# Minibinder variants against an IS30 family transposase

The target is the IS30 family transposase from the Rickettsia endosymbiont of Gonocerus acuteangulatus.

Target sequence: MATKKVEVGHFEADLTFHKGNQSMNIGALVDKKSQKIILVLNNSKRATTVTNGFLRKIKTLPNSVRKTITMDNGKEFVGHVAYRLFGFQTFFCDPYRPRQKALVEKMNSMIHRILPKNTDITTVTQRGLDNVAEILNNMPRKIFGYKTPNEIWAENL

Starting binder sequence: MRYIPVLLDGTTYKLIPGDEANKREFAKALARALRKENGDEEITEQDTAEATELADLIFERAAEKVADAQRKAIENGEDPN

Modelled complex:
């Protein structure tokens, strides 16, 4: 998985929850090469909800970047077969290798700087999350010589 | 081509669009996968409902893939089956 930083199309997927709501969540897909993030508002953590949410986003991606998705072993991801039908290989994190979650944890932290964990998630919209994603994806990153995730993504298509 | 092979939990399944018994078999496999995530508890009514919904979504996509493969075979002058 670490060797997948040389090209775009290798994503990590995770869910993050806000205080006071154990059902509604934000699904994130993060490209390992560019750190481009795609955000989905899920009205529940049921596998069908999470699967359909990510499918709405990944079906708009060019086929050339549909390479891998690595995800947690949670029941929310039992629908991963659907991602394979859209051209992805799917993998699950080893619970004994905590480094596999470092990028997603970083991205969750960045999301929460814009949308604090004490925000009432019932007031959040998909359009609002798309705006959060665009803020993050247009933020210059020191590790990229101050290019943005969107610039790295576009250069590697 | 009339089916899409998929690997779930170590077993390869043939997804045959339009075959309801085949879809029900796959839904049972999804329900077992949901149960494994819950620590081997019995399959709940919620697990069964989720598995059915997932199977519907997956078979809808499988039907699209089969139709696309058949269309491309015809365009290339090949046997679509």
């Amino acid at each position: 998985m670490a060797t997948k930083k040389v090209e775009v199309g290798h994503f990590e997927a995770d869910l993050t929850f806000h205080k006071g709501n154990q059902s509604m969540n934000i699904g994130a897909l993060v490209d390992k090469k560019s750190q481009k993030i795609i955000l989905v508002l899920n009205n529940s953590k049921r596998a069908t909800t999470v699967t359909n949410g990510f499918l709405r986003k990944i079906k708009t991606l060019p086929n050339s970047v549909r390479k891998t998705i690595t995800m947690d072993n949670g029941k929310e991801f039992v629908g991963h077969v659907a991602y394979r039908l859209f051209g992805f290989q799917t993998f699950f994190c080893d619970p004994y290798r905590p480094r596999q979650k470092a990028l997603v944890e970083k991205m969750n932290s960045m999301i929460h700087r814009i949308l604090p964990k004490n925000t009432d998630i019932t007031t959040v919209t998909q359009r609002g999350l798309d705006n959060v994603a665009e803020i993050l994806n247009n933020m210059p990153r020191k590790i990229f010589g101050y290019k943005t995730p969107n610039e790295i993504w576009a250069e590697n298509l | 081509m009339r089916y899409i092979p998929v690997l779930l939990d170590g077993t390869t399944y043939k997804l045959i669009p339009g075959d309801e018994a085949n879809k029900r078999e796959f839904a049972k496999a999804l329900a077992r996968a949901l149960r494994k995530e819950n620590g081997d508890e019995e399959i709940t009514e919620q697990d069964t409902a989720e598995a059915t919904e997932l199977a519907d979504l997956i078979f809808e996509r499988a039907a699209e893939k089969v139709a696309d493969a058949q269309r491309k075979a015809i365009e290339n002058g090949e046997d679509p089956n």

All structures and binding changes here are computational predictions, and none is confirmed by measurement.

## Round 1: L54D

Applied to the starting sequence, L54D is predicted to strongly disfavor binding. Leu54, in binder helix 2, rests against target Ala47, Thr48, Thr51 and Gly79, whereas the aspartate variant has no reliable placement. Burying a carboxylate among these small, uncharged residues probably costs hydration without supplying a charge partner. The parent sequence keeps leucine.

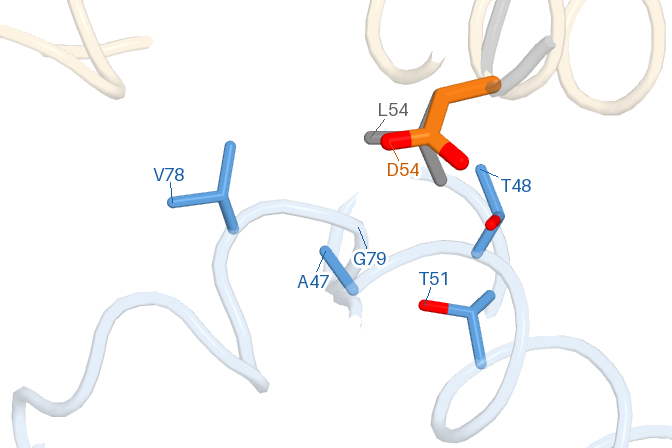
L54D overlaid on the parent pose, with the old side chain gray, the new one orange, and target Ala47, Thr48, Thr51, Val78 and Gly79 blue. Throughout, dashed lines are the polar contacts of just the one model drawn; the description keeps to bonds found in a majority of the models.

## Round 2: E37Q

E37Q is likely a wash for predicted binding. Glu37, in binder helix 1, lies against the target loop at Gly74 and Lys75. Glutamine keeps these contacts, reaches target Asn73 and Val78, and hydrogen-bonds to the Asn73 and Gly74 backbone, while binder Glu53 stops packing against target Thr48. The negative charge appears dispensable in this pose, and the parent sequence stands.

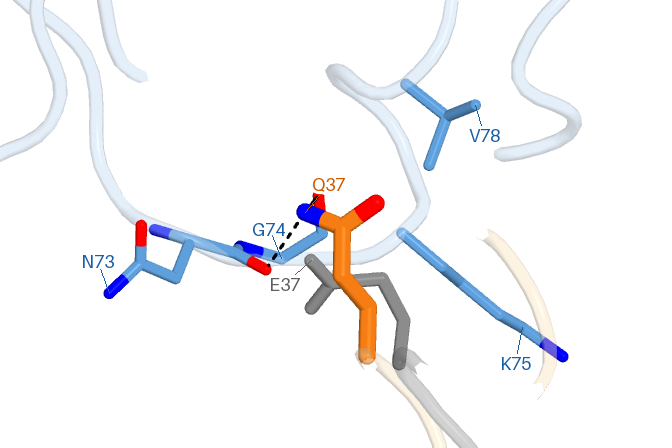
E37Q beside target Asn73, Gly74, Lys75 and Val78.

## Round 3: L54N and R61L

Note on L54N with R61L: predicted binding goes down. In helix 2 of the parent, Leu54 covers the target patch around Thr48. Binder Arg61 leans on target Leu85 and Phe86 and hydrogen-bonds to the Leu85 backbone, despite the nearby positive charge of target Arg66.

The variant cannot be placed with confidence and is dropped. A penalty for polarity at position 54 would agree with round 1, but the two mutations' effects cannot be separated.

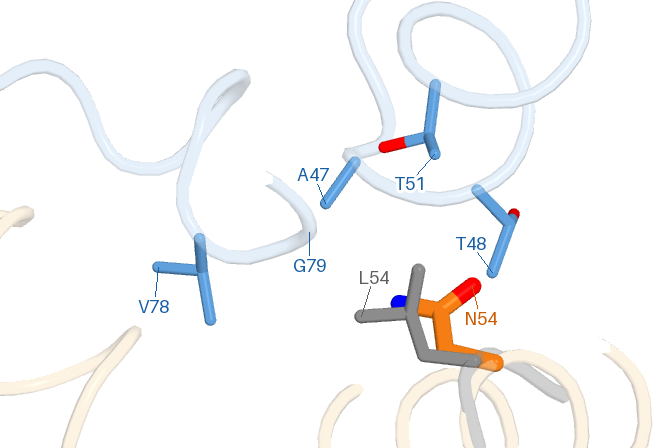
L54N overlaid on the parent pose near target Ala47, Thr48, Thr51, Val78 and Gly79.

## Round 4: E53D

The E53D variant's computed affinity for the target is maintained. Glu53, in binder helix 2, forms a salt bridge with target Arg46 and a hydrogen bond with Thr48. The shorter aspartate only grazes target Asn52 and Arg56 in a shifted pose. Binder Asp47 and Glu50 take over the salt bridge and hydrogen bond respectively, which may offset the loss. Glu53 stays.

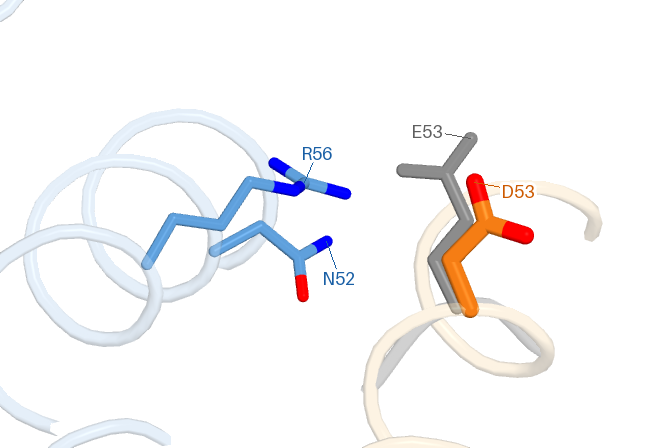
E53D near target Asn52 and Arg56, with the parent overlaid on the new pose.

## Round 5: N22S

The predicted binding verdict for N22S is steady. Neither asparagine nor serine at this helix 1 position makes lasting contact with the target. The pose moves, pairing binder Asp47 with target Arg46 and separating binder Leu34 from target Val78, but nothing at position 22 explains the shift. The mutation is not kept.

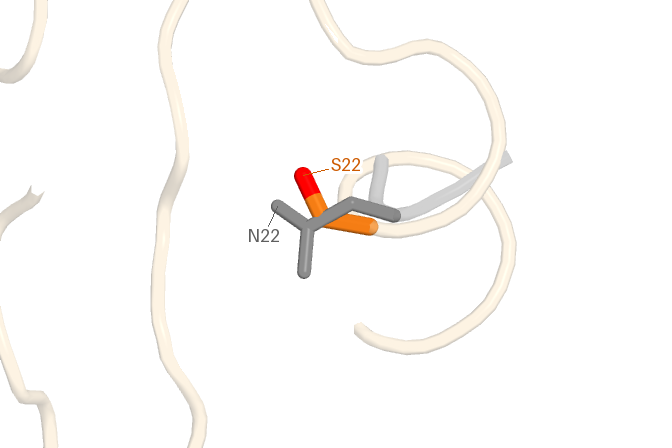
N22S, with the parent overlaid on the new pose and no target residue close enough to draw.

## Round 6: L8F and N38Y

For L8F with N38Y, the computed call is weaker binding than the parent sequence. Leu8, in binder strand 1, touches target Val81, and Asn38, in helix 1, only brushes target Lys75. The variant yields no dependable pose and is set aside. Either aromatic ring might crowd its surroundings, but neither is tested alone.

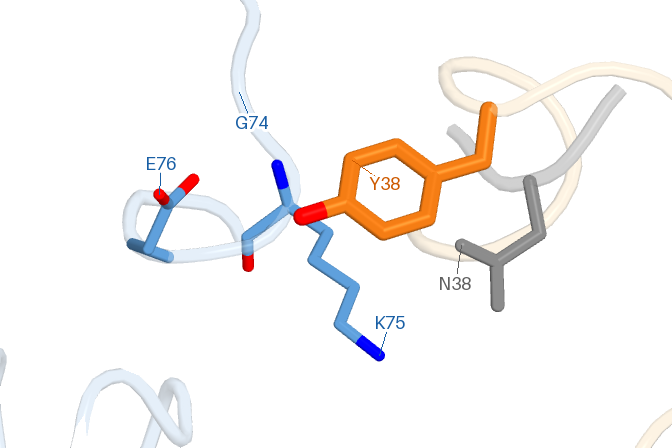
N38Y overlaid on the parent pose near target Gly74, Lys75 and Glu76.

## Round 7: L7H

Applied to the parent sequence, L7H is predicted to be binding-neutral. Leu7, in binder strand 1, makes a backbone hydrogen bond to target Arg84. Histidine lacks that bond and only skims target Val81, suggesting that the bond contributes little. Leu7 remains.

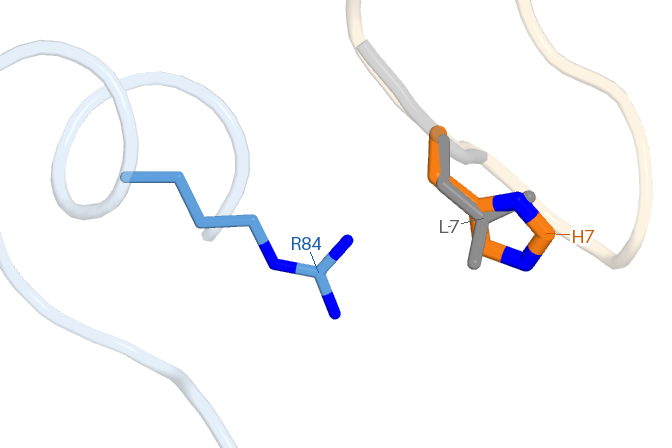
L7H beside target Arg84.

## Round 8: L34I and D40E

L34I with D40E is likely a large improvement in predicted binding. In binder helix 1, Leu34 contacts target Val78, whereas the β-branched Ile34 meets Thr48 in a shifted pose. Binder loop position 40 has no persistent target contact before or after.

Binder Asp47 gains a salt bridge to target Arg46, and binder Glu50 trades target Arg46 and Ala47 for Thr48. Similar contacts appear without benefit in rounds 4 and 5, so they do not fully explain the gain. Neither mutation can be credited alone, and both enter the parent sequence.

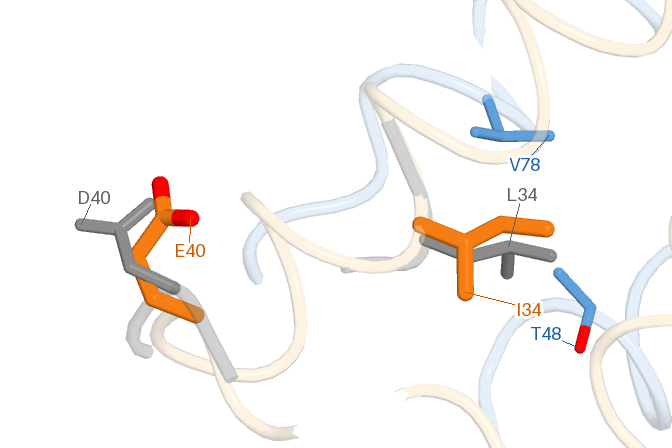
L34I and D40E with target Thr48 and Val78, the parent overlaid on the new pose.

## Round 9: I34T and K65W

Note on I34T with K65W: modelled binding goes down. Binder Thr34 still touches target Thr48, though with less nonpolar surface than isoleucine offers. In binder helix 2, Trp65 hydrogen-bonds to the backbone of target Leu85, replacing lysine's packing against that residue. Binder Glu50 loses target Thr48, and binder Glu60 loses its salt bridge to target Lys59. Either mutation could be responsible, and neither is kept.

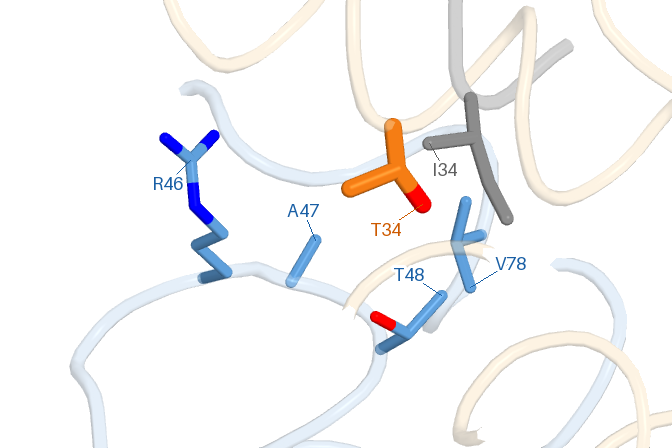
I34T among target Arg46, Ala47, Thr48 and Val78.

## Round 10: E37Y

The E37Y variant's predicted affinity decreases. Binder Glu37 lies against target Glu76 in the current parent, while tyrosine settles on Gly74 and Lys75. The pose shifts, separating binder Ile34 from target Thr48 and binder Glu50 from target Thr49. The bulky ring may fit this loop only at the expense of those contacts. Glu37 stays.

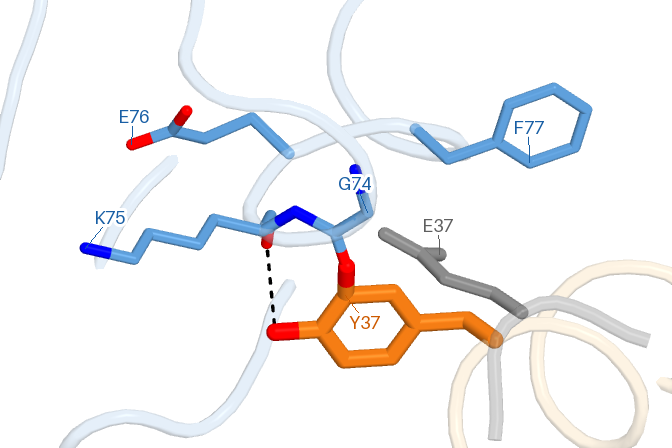
E37Y near target Gly74, Lys75, Glu76 and Phe77, with the parent overlaid on the new pose.

## Round 11: D47Y and E53L

The predicted binding verdict for D47Y with E53L is much worse. In helix 2 of the parent, Asp47 pairs with target Arg46, while Glu53 pairs with target Arg56 and rests against Asn52. No trustworthy pose emerges for the variant, which is discarded. Removing both carboxylates plausibly spoils the match to this basic surface, although each mutation's share is unknown.

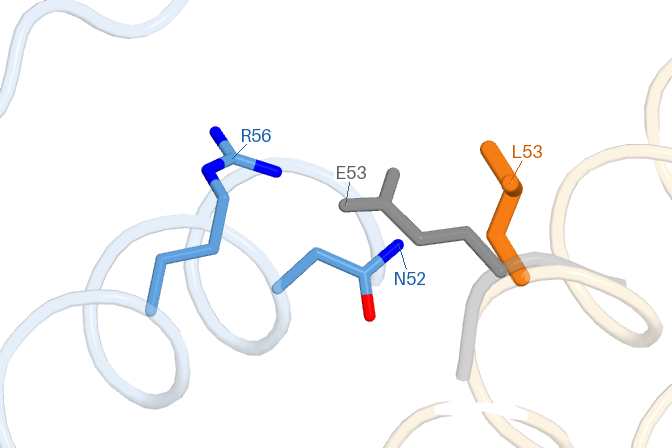
E53L overlaid on the parent pose near target Asn52 and Arg56.

## Round 12: K65M

For K65M, the computed call is improved binding relative to the parent sequence. Both lysine and methionine at this helix 2 position lie against target Leu85. Methionine keeps a long, flexible chain without the charge, which probably suits a nonpolar partner better. Elsewhere, binder Glu40 gains a salt bridge to target Arg46. Met65 is carried forward.

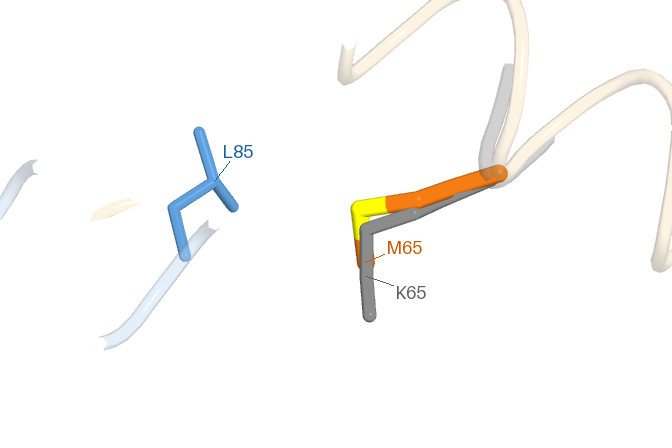
K65M beside target Leu85.

## Round 13: I58M

Applied to the parent sequence, I58M is predicted to favor binding. Ile58, in binder helix 2, touches target Leu85, and the longer, unbranched methionine also reaches Ala82, perhaps filling this nonpolar patch more fully. Binder Glu37 meanwhile leaves target Glu76 and hydrogen-bonds to Thr48. Met58 joins the parent sequence.

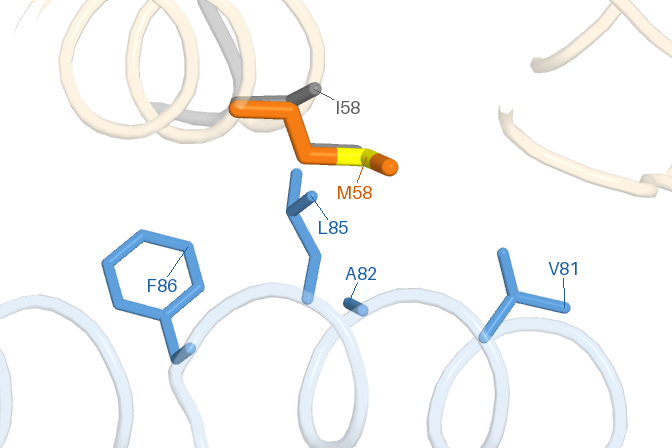
I58M among target Val81, Ala82, Leu85 and Phe86.

## Round 14: D47T

D47T is likely a wash for modelled binding. In binder helix 2, threonine replaces aspartate's salt bridge to target Arg46 with a hydrogen bond. A small polar group may suffice because binder Glu40 and Glu50 also offer that arginine negative charge. The parent sequence keeps Asp47.

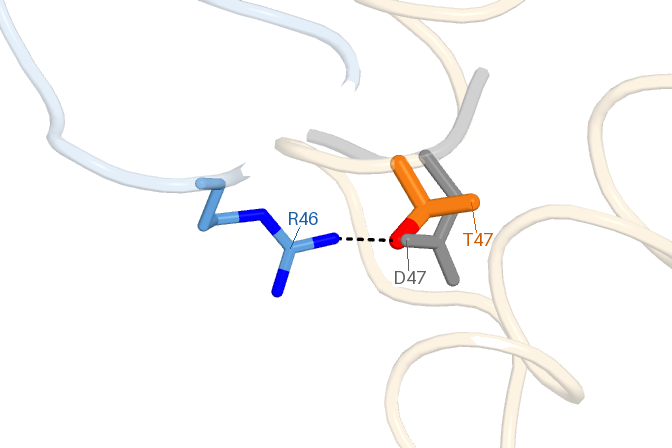
D47T beside target Arg46.

## Round 15: E37K

Note on E37K: predicted binding goes down. Binder Glu37 now hydrogen-bonds to target Thr48 and to the backbone of Phe77 and Val78. Lysine, whose side chain cannot accept hydrogen bonds, merely rests against target Lys75 and Phe77. Binder Ile34 also loses target Val78, and binder Glu40 its bridge to target Arg46. Together with the glutamine and tyrosine variants, this suggests a preference for a medium-sized acceptor. Glu37 is retained.

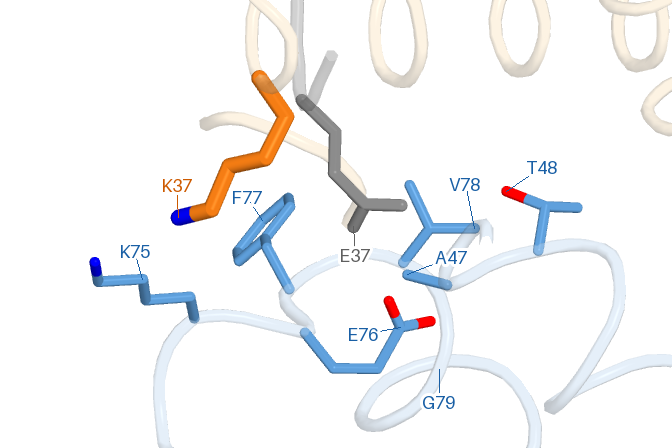
E37K with target residues including Thr48, Lys75, Phe77 and Val78.

## Round 16: D9V

The D9V variant's computed affinity decreases sharply. Asp9, in a binder loop, sits against target Phe77, and the valine variant has no convincing placement. That contact alone does not explain the result, though β-branched valine may distort a turn that aspartate supports. Asp9 stays.

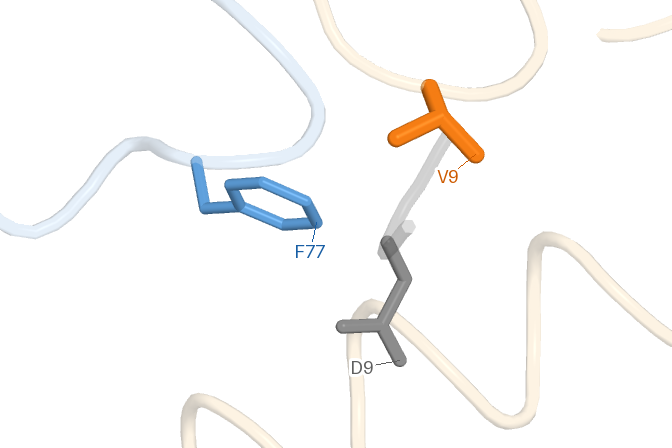
D9V overlaid on the parent pose beside target Phe77.

## Final design: L34I, D40E, I58M and K65M

The best design carries these four mutations. Its interface is confidently modelled, and it is predicted to bind far better than the start.

Final binder sequence: MRYIPVLLDGTTYKLIPGDEANKREFAKALARAIRKENGEEEITEQDTAEATELADLMFERAAEMVADAQRKAIENGEDPN

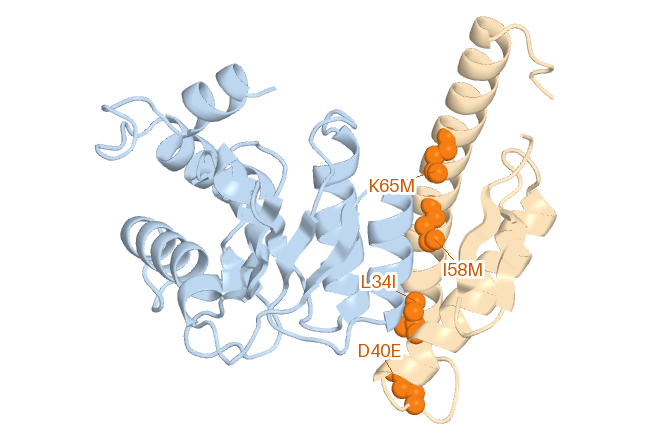
The final complex, with the target pale blue, the binder pale orange and side chains that differ from the start as orange spheres.

## What this target wants from a binder

The predictions favor nonpolar side chains against the target's helices: binder Met58 and Met65 on target Leu85, Leu57 on target Leu55, and Ile34 on target Thr48 and Val78. The benefit of Ile34 is seen only together with Glu40.

They also favor acids facing the target's basic residues. Binder Glu40, Asp47 and Glu50 surround target Arg46, Glu53 meets target Arg56, and Glu60 meets target Lys59, with threonine tolerated at position 47. Binder Glu37 and Arg61 add hydrogen bonds to the target backbone, and position 37 appears to suit a glutamate-sized acceptor.

The predictions argue against tyrosine or lysine at binder position 37, aspartate at 54, valine at 9, and replacing the acids at 47 and 53 together with tyrosine and leucine.